A nanobody against the probable chemoreceptor glutamine deamidase CheD

The target is CheD from a Spirochaetota bacterium: MIRVFDATIKQPVVILVPGEYFAAENQVLSTIVGSCFVVCLYDSIKKIGGMGHCLLPVLSSLQMKKEDIFNYNINFMEHIIGQMVKLGADRKNFIVKVFGGTGSSYNQKYTTDFISEYCKNENMSLDAIDIGGNYRRKLYFFCDTGKVHRYLVEANDSVSEFIKMEKEFIDKVLTDKVQYGNVILFE

The starting nanobody is: DVQLVESGGGSVQAGGSLRLSCAASGRTDGILAMAWFRQAPGKEREFVVAIIISNGKTSYADSVKGRFTISVDNAKDTVYLQMNSLKPEDTAVYYCAALVYDLSTGPLSDYWGLGTQVTVSS

Structure prediction before any mutation:
């Protein structure tokens, strides 16, 4: 996780790479996403934002890992929320936005179903889904307002580095090298 | 982007053995995992075994544990399925599959071979 001055928006940003999550007040969080998904959570009352990069798709070719990927995705959401709650956020105020999913349209349904069911069970508002297509997304998440600016980006060295990091992170999850500790799942 | 070609299928009597091969070609540097599935006549395609290319971790369906062994060659572009103690219930078309992350464009996709027939006579 790196803090830089972004020349495009002329502000300091916190850059998240695949596998990272962060909660903040009055900061701009930024990432580039390909086939994975980015989740932005916002408490509109407390003005606290949380972003996570790499909610995972489920593909039929890896049916044996389907349950493990769902457990990973639940832990991913709870870790972002846990960081926001430590700053004083209240889960009942949360607004959710989801971005990414470059490539296969079939994986978009599994991710949409996961997020929709999660938000329903946790009484959270799902405000935006911007997924799919044959392009990458650069995101700026403004934690003070909950706004997300999304840019469609062409291949370049920076985009290629993020795509490589996504592949490496997916491989870590598949090899059980990602540990989130114990999470109590509510019915 | 990725082509998968199965070989090694055929007919064998119960208790016999066969070895299947799946050769991957094209954009193989993004392969994360490879798997075998099978489909018997009138049934849905079912999982048999998978291997994670980076560390060799495997997962087997219960119906084939102890009888089937997956392996991968040193170049990590060919996988093998050693099938021992074959039963008539193992009769199916066997399909190779690969999970591939396209390092240049970013899609995460699965690719499938055309399959190879395995027939086990009682």
């Amino acid at each position: 996780m790196i803090r830089v001055f972004d020349a495009t928006i002329k502000q300091p940003v916190v850059i998240l790479v695949p596998g990272e999550y962060f909660a903040a007040e009055n900061q701009v969080l930024s990432t580039i996403v390909g086939s994975c998904f980015v989740v932005c959570l916002y408490d509109s009352i407390k003005k606290i934002g949380g972003m996570g990069h790499c909610l995972l798709p489920v593909l039929s070719s890896l049916q044996m890992k389907k349950e493990d990927i769902f457990n990973y995705n639940i832990n991913f959401m709870e870790h972002i929320i846990g960081q926001m709650v430590k700053l004083g956020a209240d889960r009942k105020n949360f607004i959710v936005k989801v971005f990414g999913g470059t490539g296969s349209s079939y994986n978009q349904k599994y991710t949409t179903d996961f997020i929709s069911e999660y938000c329903k069970n946790e009484n959270m508002s799902l405000d935006a889904i911007d997924i799919g297509g044959n392009y990458r997304r650069k995101l700026y998440f403004f934690c003070d307002t909950g706004k997300v600016h999304r840019y469609l980006v062409e291949a370049n060295d920076s985009v290629s580095e993020f795509i490589k990091m996504e592949k490496e992170f997916i491989d870590k999850v598949l090899t059980d090298k990602v540990q989130y500790g114990n999470v109590i799942l509510f019915e | 982007d990725v082509q998968l070609v199965e070989s090694g299928g055929g007919s064998v009597q119960a208790g016999g053995s066969l070895r299947l091969s799946c050769a991957a070609s094209g954009r193989t540097d993004g392969i994360l995992a490879m798997a075998w599935f099978r489909q018997a006549p009138g049934k849905e395609r079912e999982f048999v075994v998978a291997i994670i290319i980076s560390n060799g971790k495997t997962s087997y369906a219960d119906s084939v544990k102890g009888r089937f062994t997956i392996s991968v060659d040193n170049a990590k572009d060919t996988v093998y399925l050693q099938m021992n103690s074959l039963k008539p219930e193992d009769t199916a078309v066997y399909y190779c599959a690969a999970l591939v992350y396209d390092l240049s464009t970013g899609p995460l996709s699965d690719y499938w071979g055309l399959g190879t027939q395995v027939t086990v006579s009682s």

On CheD, the site combines a helical face from Ile163 to Thr175 with several loops, including those bearing Ser35 and Pro57 to Lys65. The nanobody's CDR1 lies against the helix, while CDR2 and CDR3 reach both helix and loops. Numbering is sequential along each chain, not an antibody scheme. All structures and outcomes here come from prediction, not measurement. Each round makes substitutions in the best binder so far, the baseline.

Leu99Val with Thr105Val is predicted to weaken binding greatly. In the baseline's CDR3, Leu99 rests against target Leu59 and Leu62, and the Thr105 backbone hydrogen-bonds to target Arg136. The variant cannot be placed reliably. Valine may be too short to reach the leucines, though either change could be responsible.

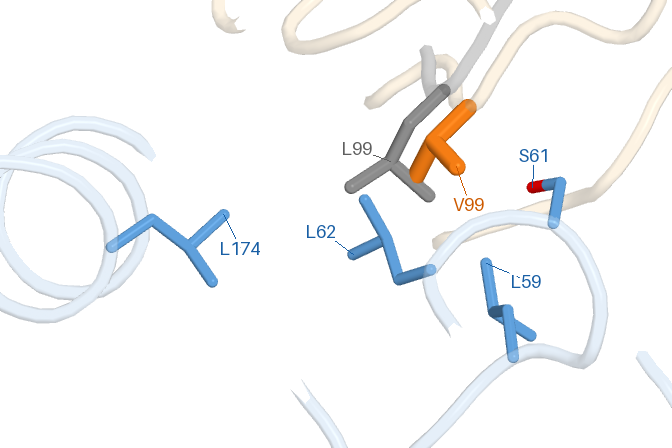
Leu99Val near target Leu59 and Leu62, with the old side chain gray, the new one orange and target residues blue. These views use one predicted model apiece and draw its polar contacts as dashes; the description keeps to bonds found in a majority of the models.

Introducing Lys57Arg and Tyr101Leu is expected to lower binding sharply. Lys57 in CDR2 forms a salt bridge with target Asp176. Tyr101 in CDR3 lies among target Ser35, Ile163, Lys167 and Ile170 and hydrogen-bonds to Glu166. No dependable complex emerges, but arginine keeps the charge whereas leucine gives up both ring and hydroxyl, making it the likelier cause.

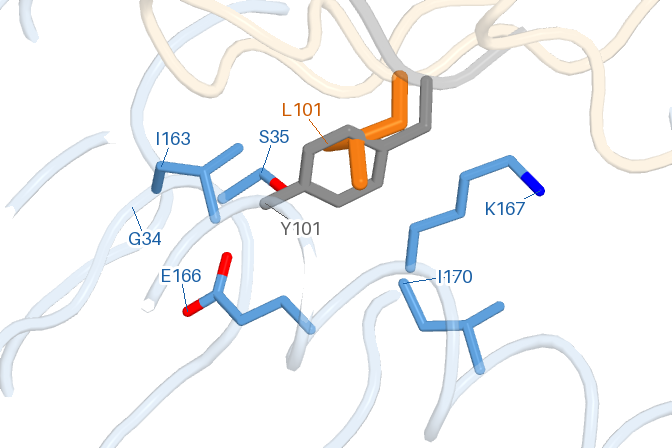
Tyr101Leu with target Ser35, Ile163, Glu166, Lys167 and Ile170.

Carrying Gly30Phe and Ser54Asn, the nanobody is predicted to bind far worse than the baseline. Gly30 in CDR1 grazes target Lys167, and Ser54 in CDR2 hydrogen-bonds to target Asp171. Both replacements are larger and might crowd the helix, but the model is too uncertain to show it.

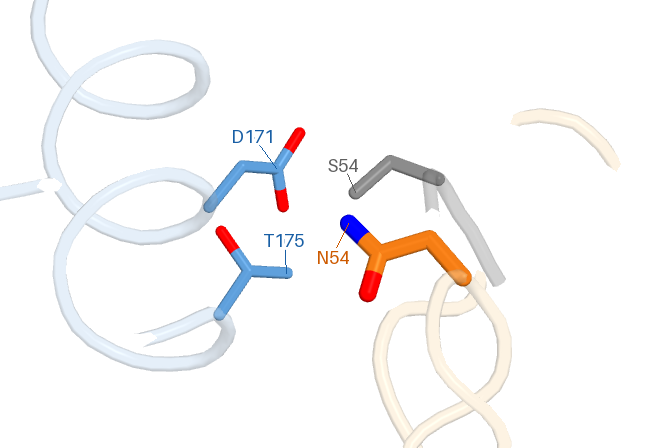
Ser54Asn beside target Asp171 and Thr175.

Leu99Asn with Leu103Pro greatly weakens computed binding. Binder Leu103 normally leans on target Lys167, and the variant's contacts are unresolved. Asparagine would bring a polar amide to the target's leucine pair, while proline could distort CDR3.

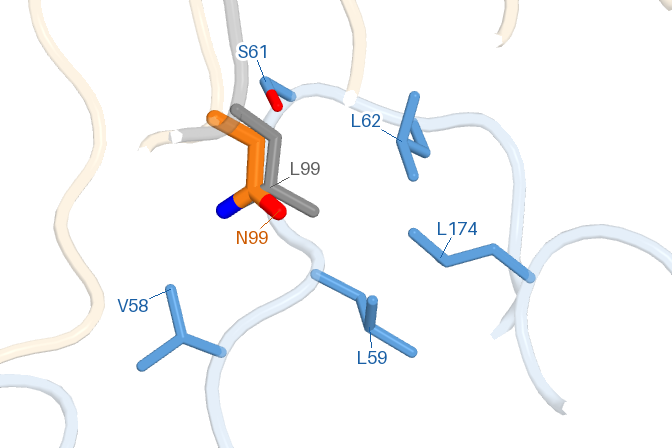
Leu99Asn with target Leu59, Leu62 and Leu174.

Introducing Ser54Ala and Asp110Gln lowers predicted binding steeply. Asp110 in CDR3 hydrogen-bonds to target Ser60 and touches Ser61. Glutamine removes its charge, and alanine removes the hydroxyl that meets target Asp171. Either loss could matter, and there is no trustworthy pose to separate them.

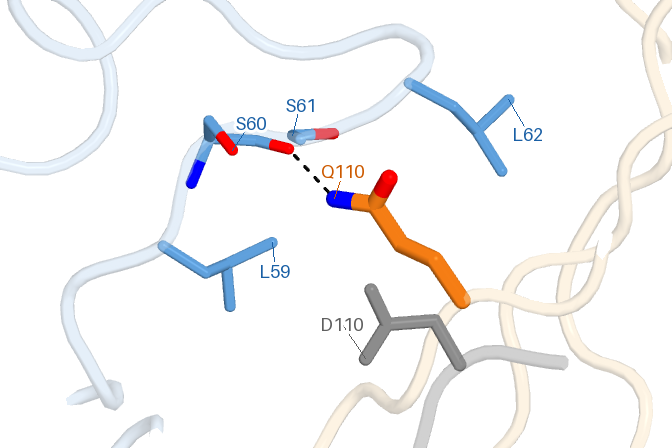
Asp110Gln beside target Leu59, Ser60, Ser61 and Leu62.

Carrying Leu103Lys and Leu108Met, the nanobody is expected to bind much worse. Leu108 in CDR3 nestles against target Pro57 and Leu59, its backbone bonded to Ser35. The variant finds no clear placement. Lysine may be repelled by target Lys167, and flexible methionine may fit less snugly.

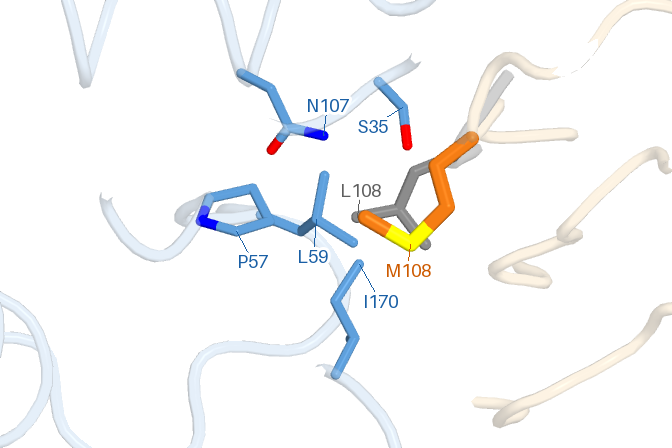
Leu108Met with target Ser35, Pro57 and Leu59.

Leu99Tyr alone is predicted to weaken binding severely. The packing against target Leu59 and Leu62 gives way to an uncertain complex, and here the damage traces to one position. The ring may be too bulky, or its hydroxyl too polar.

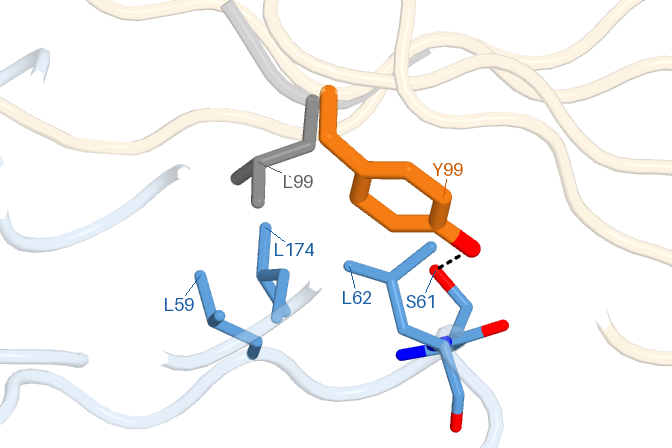
Leu99Tyr with target Leu59, Leu62 and Leu174.

Introducing Tyr101Met and Asp102Ser lowers modelled binding by a wide margin. Binder Asp102 only brushes target Ile163, whereas its neighbour Tyr101 is extensively engaged. Losing the tyrosine seems the larger cost, although without a credible pose a role for the aspartate remains open.

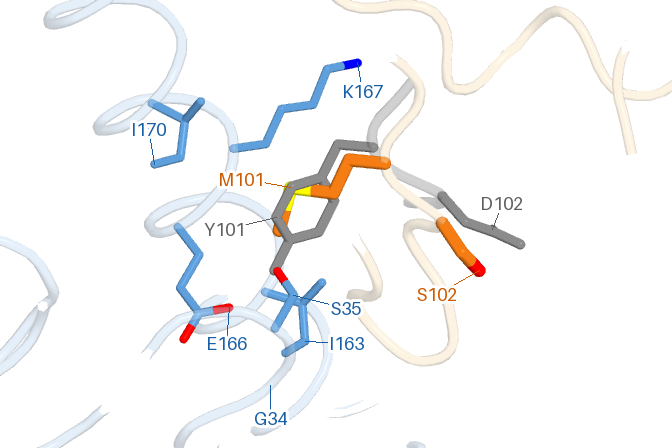
Tyr101Met and Asp102Ser with target Ile163, Glu166, Lys167 and Ile170.

Carrying Leu99Phe, the nanobody is predicted to bind far worse. Again the contact with the target leucines gives way to no settled arrangement. Since phenylalanine fails too, tyrosine's hydroxyl cannot be the whole explanation, and the position probably needs leucine's shape as well as its hydrophobicity.

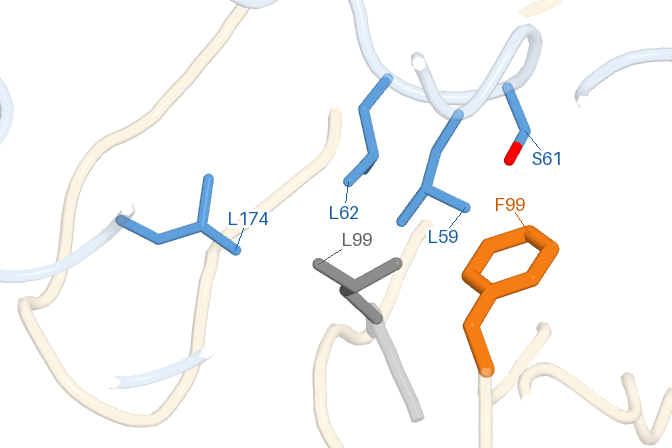
Leu99Phe with target Leu59, Leu62 and Leu174.

Lys57Arg with Tyr101Phe weakens predicted binding. The complex is again uncertain, but the drop is smaller than when Tyr101Leu accompanied the same arginine. The ring may preserve some packing on the helix, even without a hydroxyl for target Glu166.

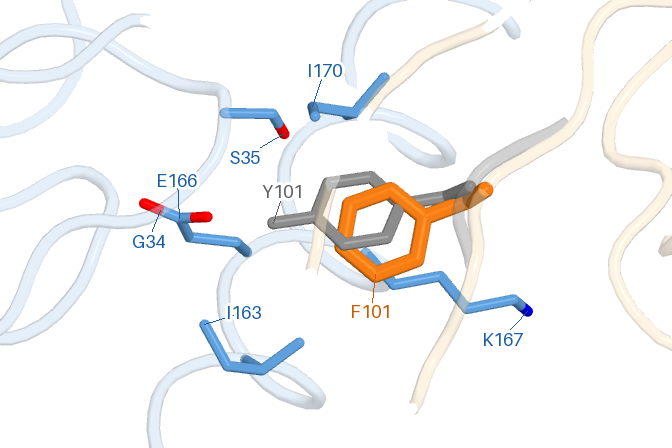
Tyr101Phe with target Ser35, Ile163, Glu166 and Ile170.

Introducing Ala50Asp and Thr58Ser is expected to raise binding, and both enter the baseline. In CDR2, Ala50 sits against target Met64, whereas Asp50 lightly touches target Leu62 and Lys65. Binder position 58 makes no lasting contact either way, and binder Leu32 loses target Leu174. Attraction to Lys65 is plausible, but these contacts hardly explain the gain.

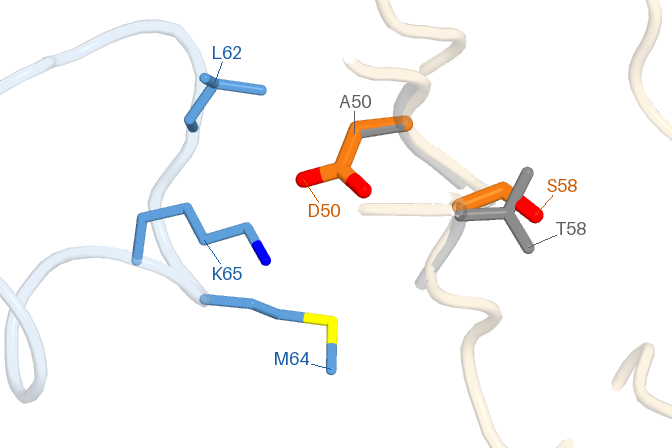
Ala50Asp and Thr58Ser with target Leu62, Met64 and Lys65.

Carrying Lys57Ala and Tyr101Phe, the nanobody is predicted to bind worse than this new baseline. Alanine escapes the like charge of target Lys65 but forfeits the Asp176 salt bridge. Phe101 still meets target Ile163, Lys167 and Ile170, but loses Glu166 and Ser35. Binder Leu108 also loses its bond to Ser35, while Leu32 regains target Leu174. The polar losses probably dominate.

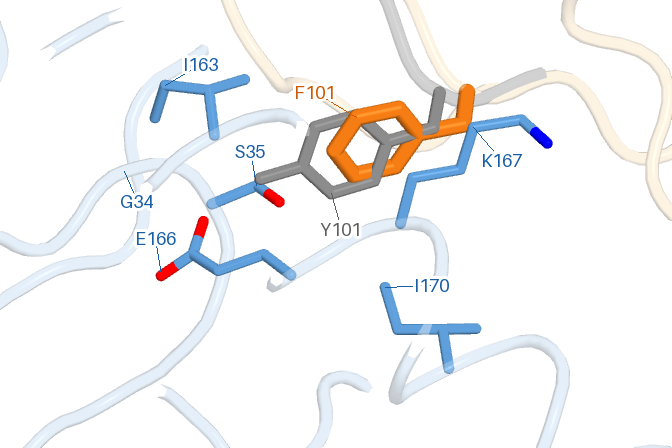
Tyr101Phe beside target Ile163, Glu166, Lys167 and Ile170.

Ser104Arg strengthens computed binding and is kept. This CDR3 serine has no persistent partner, and arginine only skims target Ala155 and Ser160. The gain belongs to this substitution, but such faint contacts leave its cause unclear.

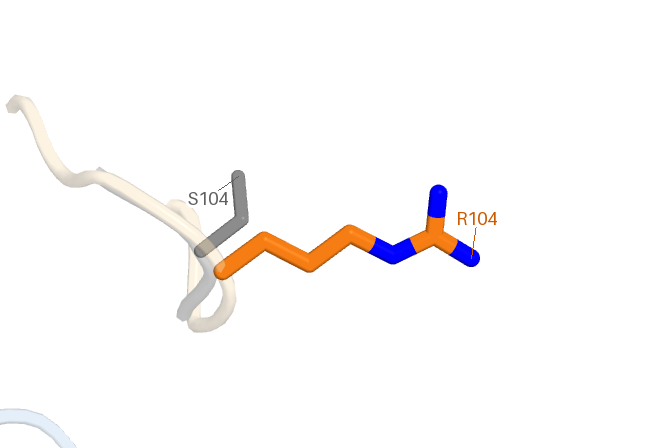
Ser104Arg, with no target residue near enough to draw.

Introducing Lys57Arg and Pro107Gly raises predicted binding, and both are carried forward. Arg57 keeps the salt bridge and now also packs against target Asp176, though still near Lys65. In CDR3, proline's packing on target Gly103 becomes glycine's light contact with target Ser35, Thr102 and Gly103. Target Ser35 gains a backbone-to-backbone bond with binder Gly106 while releasing Tyr101 and Leu108. Binder Tyr101 now bonds to the backbone of target Ile163, and Leu32 recovers target Leu174. Glycine may let the loop resettle, but the two contributions cannot be separated.

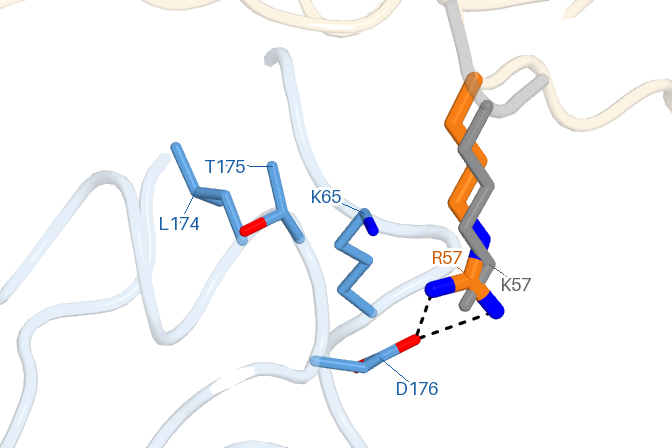
Lys57Arg with target Lys65, Leu174, Thr175 and Asp176.

Carrying Tyr101Pro and Gly107Ser, the nanobody is expected to bind far worse. Of the tyrosine's target partners, proline retains only Lys167. Ser107 meets target Thr102, but binder Gly106 loses a bond to Ser35, and Leu108 leaves target Pro57 and Leu59. New CDR2 packing on target Leu62 and Met64 apparently cannot compensate for a loosened CDR3.

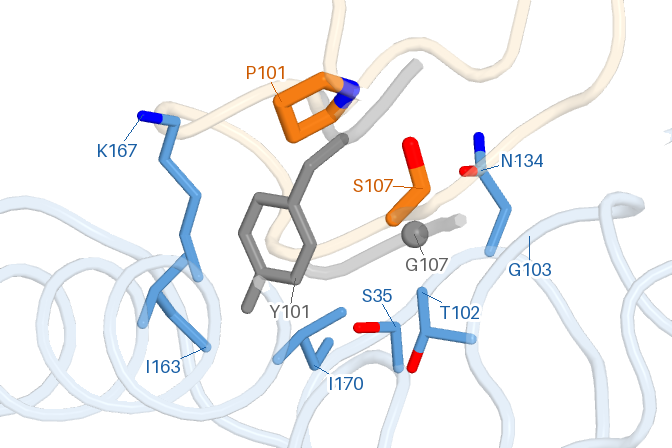
Tyr101Pro and Gly107Ser with target Ser35, Thr102, Ile163 and Lys167.

Gly30Ala with Leu32Arg is predicted to weaken binding. In CDR1, Ala30 has no stable contact, and Arg32 trades leucine's packing on target Lys167, Ile170 and Leu174 for a salt bridge to Asp171, close to the positive Lys167. CDR3 gains contacts with target Leu174 and Arg136, but binder Ser54 and Asn55 lose target Asp171 and Thr175. The new bridge seems not to repay what it displaces.

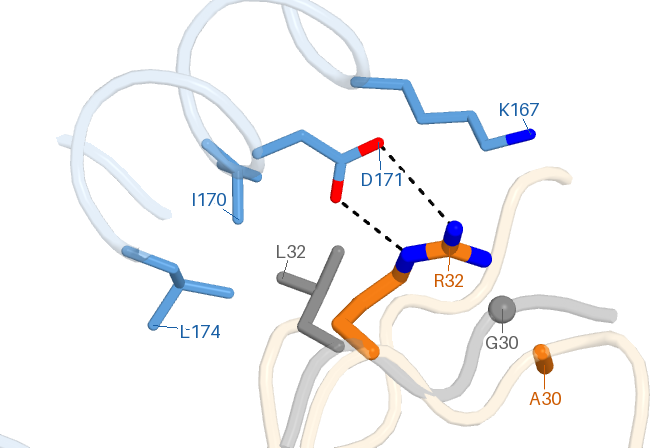
Leu32Arg and Gly30Ala with target Lys167, Ile170, Asp171 and Leu174.

Introducing Tyr101Phe and Gly107Pro lowers expected binding greatly. Phe101 keeps the helix packing but loses the hydrogen bonds to target Glu166 and Ile163. The restored proline rests on target Thr102, and binder Ala33 picks up target Leu62. The missing hydroxyl and a stiffer loop may both contribute.

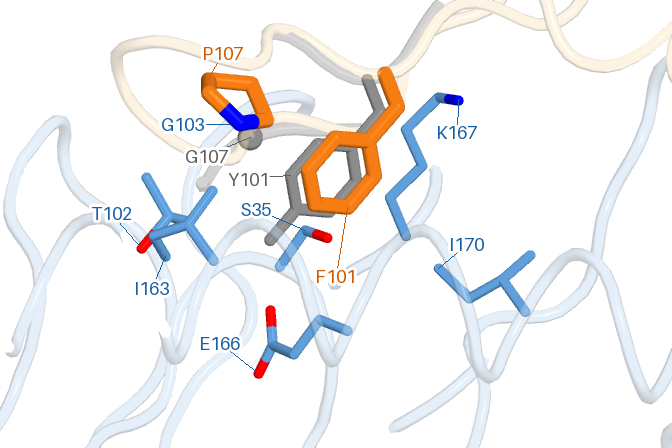
Tyr101Phe and Gly107Pro with target Thr102, Ile163, Glu166 and Ile170.

The best design, predicted to bind far better than the start, carries Ala50Asp, Lys57Arg, Thr58Ser, Ser104Arg and Pro107Gly: DVQLVESGGGSVQAGGSLRLSCAASGRTDGILAMAWFRQAPGKEREFVVDIIISNGRSSYADSVKGRFTISVDNAKDTVYLQMNSLKPEDTAVYYCAALVYDLRTGGLSDYWGLGTQVTVSS

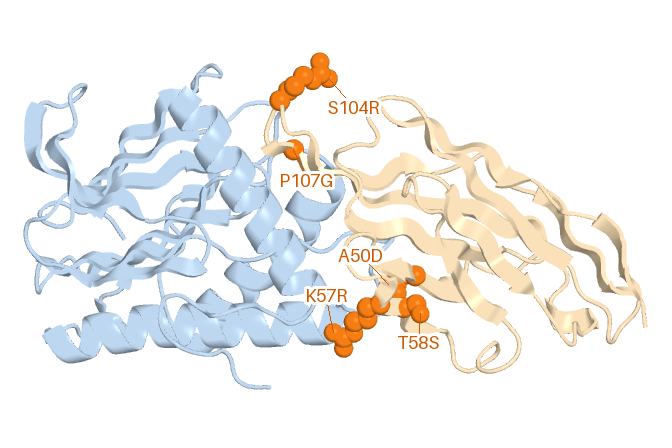
The final complex, with CheD pale blue, the nanobody pale orange and side chains that differ from the start as orange spheres.

The predictions favor a binder that holds the helix and loops together. Along the helix, they favor Tyr101, with a ring for packing and a hydroxyl for target Glu166, and aliphatic Leu32 and Ile52 around target Leu174. Binder Ser54 supplies a small polar partner for target Asp171, and Arg57 a positive one for target Asp176. On the loop side, binder Leu99 and Leu108 cover target Pro57, Leu59 and Leu62, framework Phe37 and Phe47 meet target Ser61 and Met64, and Asp110 bonds to target Ser60. In the confidently modelled final complex, the CDR3 backbone also bonds to target Ser35, Thr102, Ser104, Asn107 and Arg136, a fit that binder Gly107 may ease.

Binder Arg104 is favored on its own evidence, whereas Asp50 with Ser58, and Arg57 with Gly107, are supported only as pairs. The predictions argue most directly against an aromatic residue at binder position 99. From paired substitutions, they also discourage a shorter or polar residue there, positive charge at 32 or 103 beside target Lys167, and every replacement tried for Tyr101.